# Reading a nanobody interface on the phosphocarrier protein HPr

A glutamate stands out from a helix of the target, offering a charged hydrogen-bond acceptor beside a patch of leucine, alanine and methionine side chains. The target is the phosphocarrier protein HPr from Planctomycetota, and the binder is a nanobody (VHH). Every structure and binding effect described here is computed, and none is measured.

Target sequence: MTNDSSLSTVVVVRNPQGLHARPADMLVRLANQFDSTIKIGKGSEHVDCKSILSLLTLGAAAGTELSISAFGSDADAAIQAIVELFEAGFHEMNDEE

Starting nanobody: EVQLLESGGGLVQPGGSLRLSCAASGFTFSSSNMYWVRQAPGKGPEWVSTIFAHVDITYYADSVKGRFTISRDNSKNTLYLQMNSLRAEDTAVYYCAKFEGRSSGRYTLYRGQGTLVTVSS

Here is the predicted structure of the unmutated complex.
Amino acid sequence: MTNDSSLSTVVVVRNPQGLHARPADMLVRLANQFDSTIKIGKGSEHVDCKSILSLLTLGAAAGTELSISAFGSDADAAIQAIVELFEAGFHEMNDEE
Amino acid sequence: EVQLLESGGGLVQPGGSLRLSCAASGFTFSSSNMYWVRQAPGKGPEWVSTIFAHVDITYYADSVKGRFTISRDNSKNTLYLQMNSLRAEDTAVYYCAKFEGRSSGRYTLYRGQGTLVTVSS
């Protein structure tokens, strides 16, 4: 029996260059490791976090708040991993100055 | 409570290798995403590598890609960093780290006391 859950939270783009090609690639590769459906969005628009084209179209700048949601058996792990990636600034905080 | 103890640092020549270990206790290691961070003398901390608890994915800083490998052994509550082809710019105190609970809407990064790696001729 599969125990699916639905989780959502807010993350902030902390890296100074925003959600450009490199962090978008990192996020997609991470999201695709989880079975859960994962959506990410700005305002009322949410896109598939497992689609590189969707993430690049989102194009969030530094300081932007994004909502993220996950539904599935590994949703909690998915949310935690993605939140931590945002908190780490996609490993781009050291490039800032 | 949470304890992270790094070891394996030392003096090594350019081109050499070292393997760092981090003994973890006081939390559920197998469910925790883990990080290596380093700090060179007089500089701010630099993220080095990330390994996730529940998925087979790792990340590396561009400066170490292809030379460093992060791994973990959940049965021993131990995080590792294999460092190959070491360069002088890799000289730093290396910390293993994890994110700790949220306080006042902030996540904080908990790290151990660190282990010194010196790469010098």
């Amino acid at each position: 029996m599969t125990n699916d859950s639905s989780l959502s939270t807010v993350v902030v783009v902390r890296n100074p260059q925003g959600l450009h090609a490199r962090p978008a690639d990192m996020l997609v590769r991470l999201a695709n490791q989880f079975d859960s459906t994962i959506k990410i969005g700005k305002g009322s628009e949410h896109v598939d976090c497992k689609s590189i084209l969707s993430l690049l179209t989102l194009g969030a700048a530094a300081g932007t708040e994004l909502s993220i949601s996950a539904f599935g058996s590994d949703a909690d792990a998915a949310i935690q991993a993605i939140v931590e990636l945002f908190e780490a600034g996609f490993h781009e905080m050291n490039d800032e100055e | 409570e949470v304890q992270l103890l790094e070891s394996g640092g030392g003096l090594v020549q350019p081109g050499g290798s070292l393997r760092l270990s981090c003994a973890a206790s006081g939390f559920t290691f197998s469910s925790s995403n883990m990080y290596w961070v380093r700090q060179a003398p007089g500089k701010g901390p630099e993220w080095v590598s990330t390994i996730f608890a529940h998925v087979d994915i790792t990340y590396y800083a561009d400066s170490v890609k292809g030379r460093f490998t992060i791994s973990r052994d959940n049965s021993k509550n131990t995080l590792y960093l294999q460092m190959n082809s070491l360069r002088a710019e890799d000289t730093a105190v290396y910390y293993c780290a994890k994110f700790e609970g949220r306080s006042s809407g902030r996540y904080t990064l908990y790290r151990g006391q660190g282990t010194l790696v010196t790469v010098s001729s």

Residues are numbered sequentially along each chain, without an antibody numbering scheme. The glutamate is target E84, which forms hydrogen bonds with N33 and Y35 in the nanobody's first binding loop, CDR1. CDR2 covers the patch around target M26, L30 and A81, while CDR3 lies against target V83, E84, E87 and A88. The nanobody's framework reaches target H91 and N94.

Each round makes one or more replacements in the working design, the best sequence so far, and is compared with it. Replacements are always in the binder.

## Round 1: Y59A

Replacing Y59 in CDR2 with alanine is predicted to weaken binding greatly. The tyrosine forms a hydrogen bond with the backbone of target M26 and rests against M26 and L85. Alanine has neither its hydroxyl nor its broad surface, which may be why the model cannot place this variant reliably. The starting sequence remains the working design.

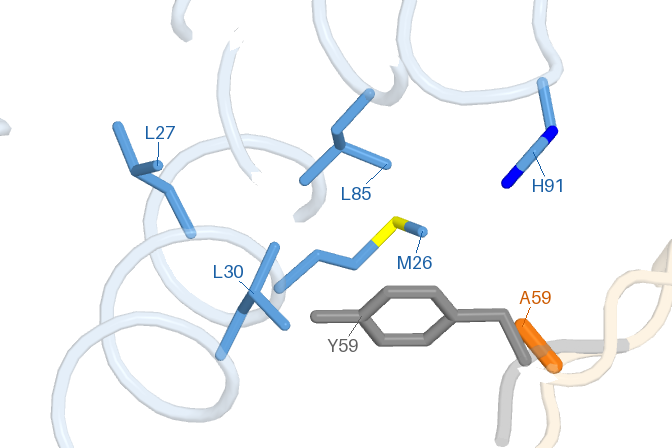
Y59A beside target M26, L30 and L85, with the old side chain in gray, the new one in orange and target residues in blue. The close-ups each come from a single predicted structure, whose polar contacts are dashed; a bond that most other predictions lack is treated as absent in the text.

## Round 2: I57L

With I57L, also in CDR2, the nanobody ranks higher. Isoleucine touches target R29, L30 and Q33, whereas leucine keeps L30 and Q33. Elsewhere, binder E46 loses its contact with target N94.

These losses do not explain the gain. Leucine branches farther from the backbone than isoleucine, so it may simply fit this helix more comfortably. L57 is carried forward.

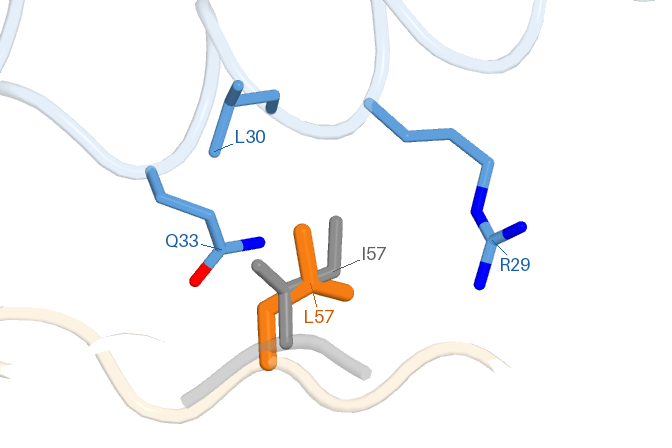
I57L with target R29, L30 and Q33.

## Round 3: F52Y

Adding a hydroxyl to a CDR2 ring through F52Y is expected to help. Both rings sit against target L30 and A81, a nonpolar surface suited to an aromatic side chain. No hydrogen bond appears for the hydroxyl, and the one between binder T50 and target H91 is lost, so the contacts leave the improvement unexplained. Y52 joins the working design.

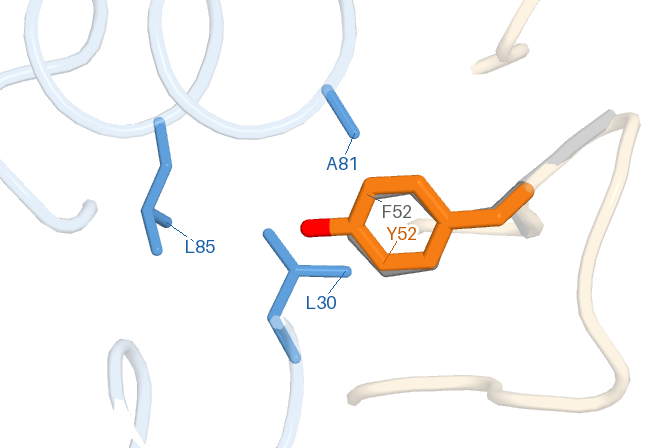
F52Y with target L30, A81 and L85.

## Round 4: Y59D

The Y59D variant is much less likely to bind, by the model. Tyrosine's hydrogen bond and packing at target M26 give way to a salt bridge between aspartate and target R22, and the nanobody sits differently on the target. A short, charged side chain is probably a poor cover for methionine, and a new salt bridge need not repay what is lost. Y59 stays.

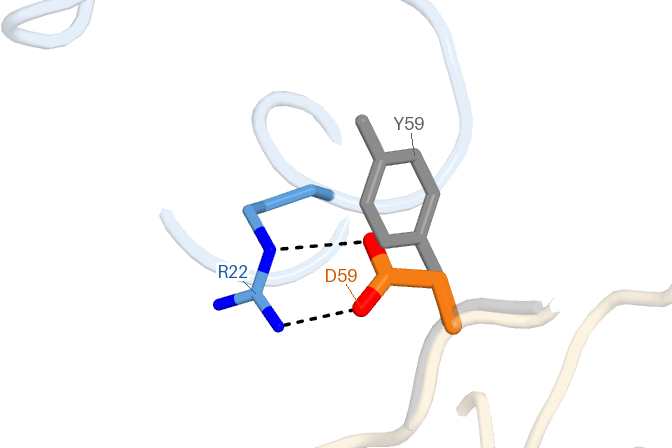
Y59D with target R22, the old binder laid onto the new pose.

## Round 5: Y59W

Y59W leaves predicted binding about the same. Tryptophan gives up the hydrogen bond to the backbone of target M26, but still lies against that residue and also reaches R29. Its larger surface may make up the difference, which suggests that this hydrogen bond is dispensable. The working design keeps tyrosine.

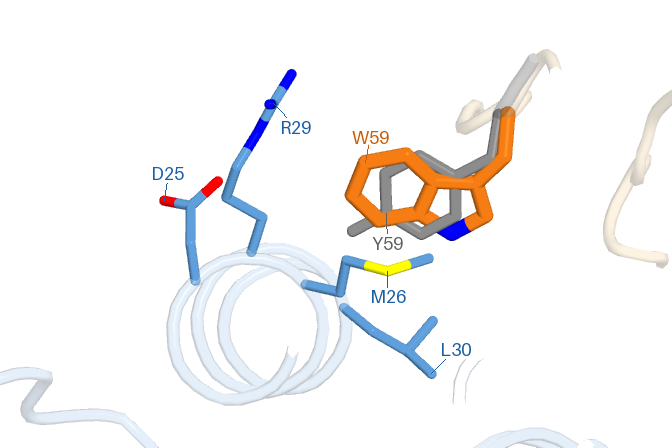
Y59W with target D25, M26, R29 and L30.

## Round 6: F99Y and R102H

Together, the CDR3 replacements F99Y and R102H are predicted to strengthen binding. Tyrosine at 99 meets target E84, E87 and A88, just as phenylalanine does. Position 102 has no lasting contact with the target as either arginine or histidine. Binder N33 also stops packing against target E84.

A more polar ring might suit the neighboring glutamates, but the contacts show no clear cause, and this round cannot divide the credit. Both replacements are carried forward.

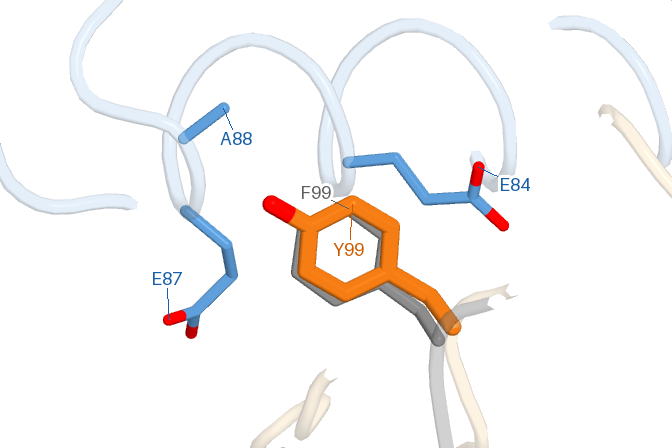
F99Y with target E84, E87 and A88.

## Round 7: Y52A and R106F

Combining Y52A in CDR2 with R106F in CDR3 is expected to hurt badly. In the working design, Y52 covers target L30 and A81. Binder R106 forms a salt bridge with target E87 and also lies against target R14, despite their shared positive charge.

The variant has no dependable placement on the target. Losing the ring at 52 or the charge at 106 could each be responsible, and neither replacement is kept.

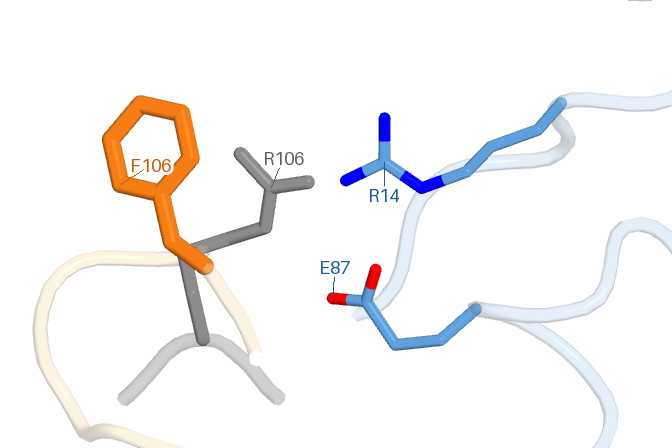
R106F with target R14 and E87, the variant laid onto the earlier design's pose.

## Round 8: Y52W and Y59H

The CDR2 pair Y52W and Y59H ranks far lower. Tryptophan at 52 retains target L30 and A81 and adds L85, while binder N33 regains its packing against target E84. Histidine at 59 still touches target M26 but loses the backbone hydrogen bond.

Added contacts clearly do not guarantee a better prediction. Tryptophan may crowd its site, or histidine may be too polar for the methionine surface. The working design is unchanged.

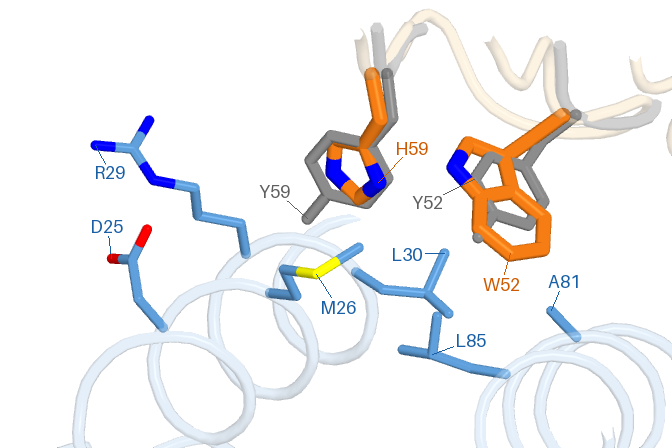
Y52W and Y59H with target M26, L30, A81 and L85.

## Round 9: T50L and Y59W

Making T50L and Y59W together in CDR2 is predicted to diminish binding sharply. Position 50 only grazes target H91 before and after, but W59 now lies against H91 in place of tyrosine's contacts with M26. Binder Y35 loses its packing against target H91, W47 its hydrogen bond to H91, and P45 its backbone hydrogen bond to target N94. Binder N33 and W47 gain packing against target E84 and A88, respectively.

Because Y59W alone is neutral in round 5, on an earlier working design, suspicion falls on leucine or on the combination, which seems to disturb the fit around H91. Both are set aside.

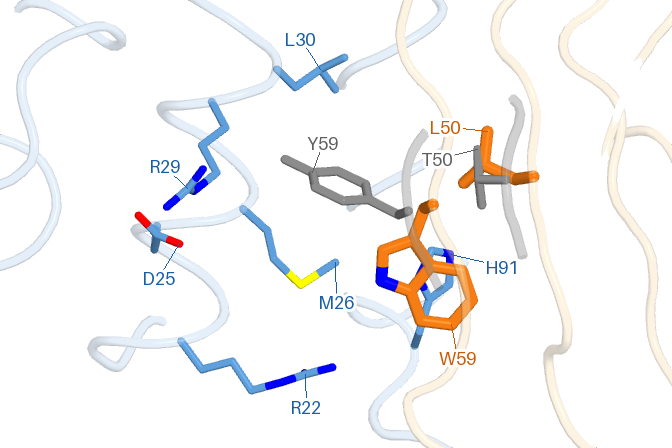
T50L and Y59W with target R22, M26, R29 and H91.

## Round 10: E100S and H102R

E100S and H102R make little difference to the ranking. Neither CDR3 position holds a steady contact with the target before or after, which may explain the tolerance for altered charge. Binder P45 loses its backbone hydrogen bond to target N94 at no evident cost.

Restoring R102 without a penalty hints that F99Y matters more in round 6, although E100S clouds the comparison. E100 and H102 remain.

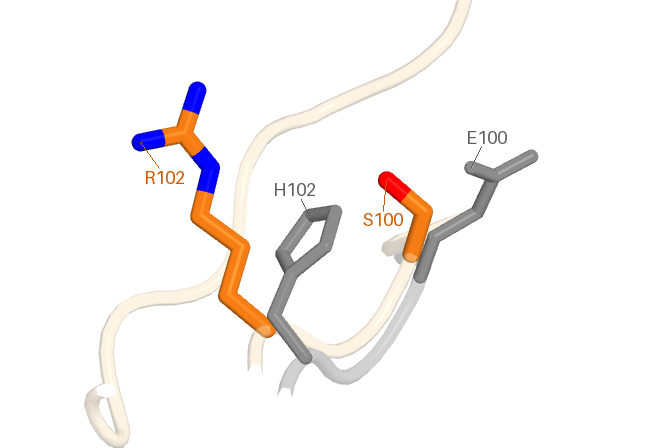
E100S and H102R, with no target residue near enough to be drawn.

## Round 11: Y59I

With Y59I, the nanobody is about as likely to bind as before, by the model. Isoleucine merely brushes target M26 and cannot make tyrosine's hydrogen bond, so the contacts do not account for the tie. Set beside alanine, aspartate and tryptophan, it suggests that a sizeable, mostly nonpolar side chain matters more here than a ring or a hydroxyl. Y59 is retained.

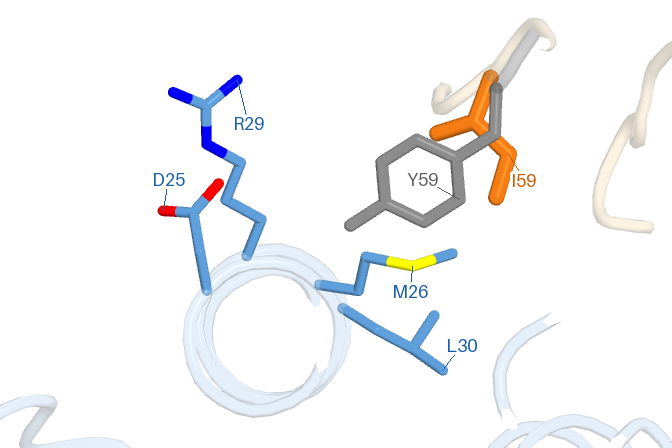
Y59I with target D25, M26, R29 and L30.

## Round 12: Y107F

Removing a CDR3 hydroxyl through Y107F is expected neither to help nor to hurt. Tyrosine rests against target V83 and E87, and phenylalanine against Q80 and V83. The shared contact between a ring and the nonpolar valine may be the useful part. The working design keeps Y107.

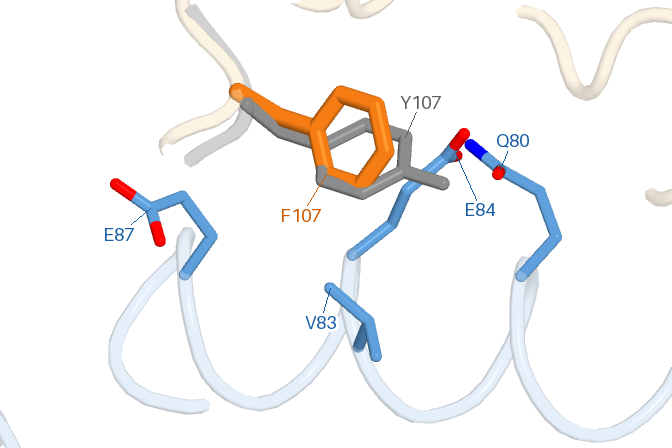
Y107F with target Q80, V83, E84 and E87.

## Round 13: L57H and R106T

L57H in CDR2 and R106T in CDR3 are together predicted to weaken binding severely. The working design has L57 against target L30 and Q33, and R106 paired with target E87. For the variant, the model finds no convincing arrangement.

Histidine brings polarity to a partly nonpolar contact, and threonine cannot form a salt bridge. As in round 7, R106 changes alongside another interface residue, so its own importance stays uncertain. Neither replacement is adopted.

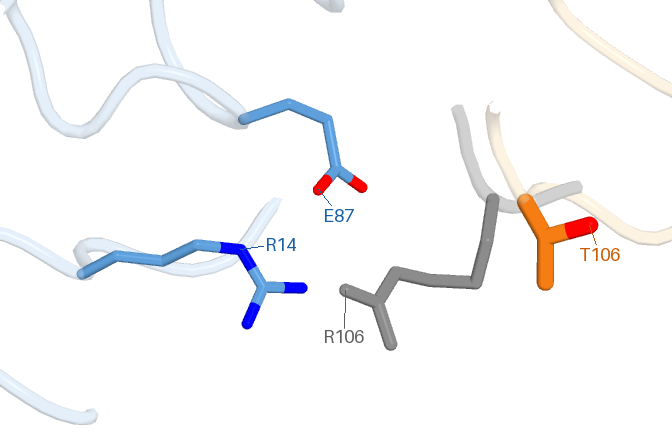
R106T with target R14 and E87, the variant laid onto the earlier design's pose.

## Round 14: V55S

The CDR2 replacement V55S makes the nanobody far less likely to bind, by the model. Valine nestles against target Q33 and F34, whereas the serine variant cannot be positioned with confidence. Serine is smaller and polar, so the likely cause is the loss of nonpolar cover for F34. Even a modest side chain can matter greatly, and V55 stays.

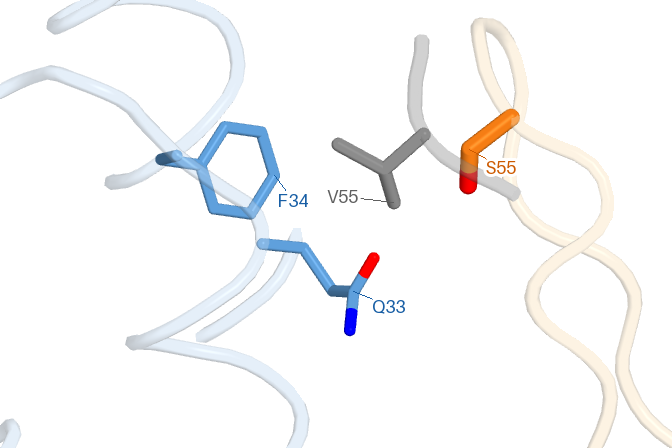
V55S with target Q33 and F34.

## Round 15: Y52F and H102L

Y52F in CDR2 with H102L in CDR3 ranks about level with the working design. Phenylalanine keeps tyrosine's contacts with target L30 and A81, and position 102 still has no stable partner.

Round 3 favors tyrosine at 52, so its advantage may depend on the surrounding sequence, or L102 may offset its loss. The contacts cannot decide between these readings. Y52 and H102 remain.

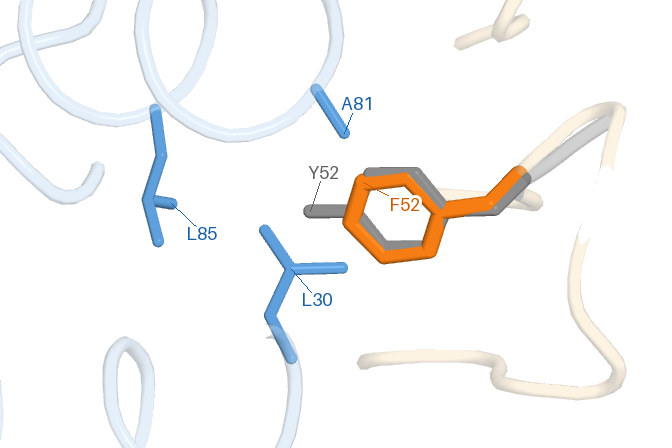
Y52F with target L30, A81 and L85.

## Round 16: G101R

Predicted binding is essentially unchanged by G101R in CDR3. Neither glycine nor arginine engages the target consistently, so the added bulk and charge probably face solvent. G101 is kept.

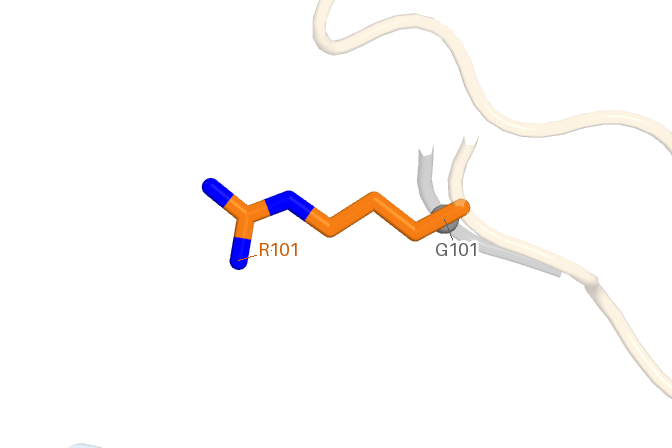
G101R, with no target residue near enough to be drawn.

## What this target wants from a binder

The best design overall is the working design from round 6, carrying F52Y, I57L, F99Y and R102H. It ranks far higher than the start, and its interface is predicted with confidence.

Final nanobody: EVQLLESGGGLVQPGGSLRLSCAASGFTFSSSNMYWVRQAPGKGPEWVSTIYAHVDLTYYADSVKGRFTISRDNSKNTLYLQMNSLRAEDTAVYYCAKYEGHSSGRYTLYRGQGTLVTVSS

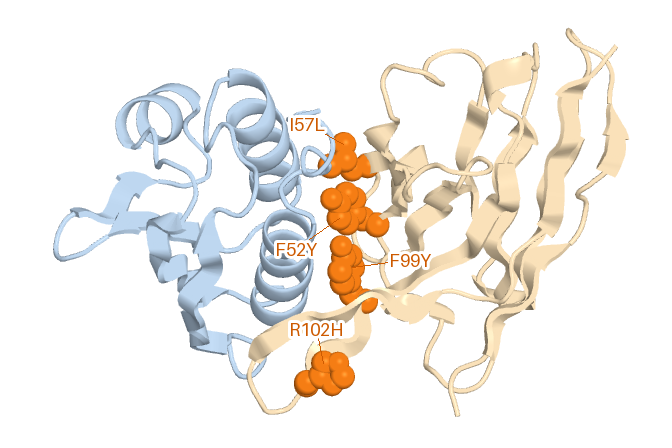
The whole final complex, with the target in pale blue, the binder in pale orange and side chains that differ from the start as orange spheres.

The predictions favor a CDR2 that covers the target's nonpolar patch. That means tyrosine or perhaps phenylalanine at binder position 52 against target L30 and A81, valine at 55 against Q33 and F34, and leucine at 57 against L30 and Q33. Binder position 59, beside target M26, accepts tyrosine, tryptophan or isoleucine.

Around target E84, the favored design keeps hydrogen bonds from binder N33 and Y35, while binder Y35 and W47 hold target H91, although no round tests these residues. CDR3 supplies tyrosine at 99 over target E84, E87 and A88, an aromatic ring at 107 against V83, and arginine at 106 paired with E87. Binder positions 100 to 102 appear tolerant.

The predictions argue most directly against alanine or aspartate at 59 and serine at 55. They also disfavor Y52A with R106F, Y52W with Y59H, T50L with Y59W, and L57H with R106T, though only as pairs. Above all, they favor keeping well-fitted, mostly nonpolar side chains across CDR2.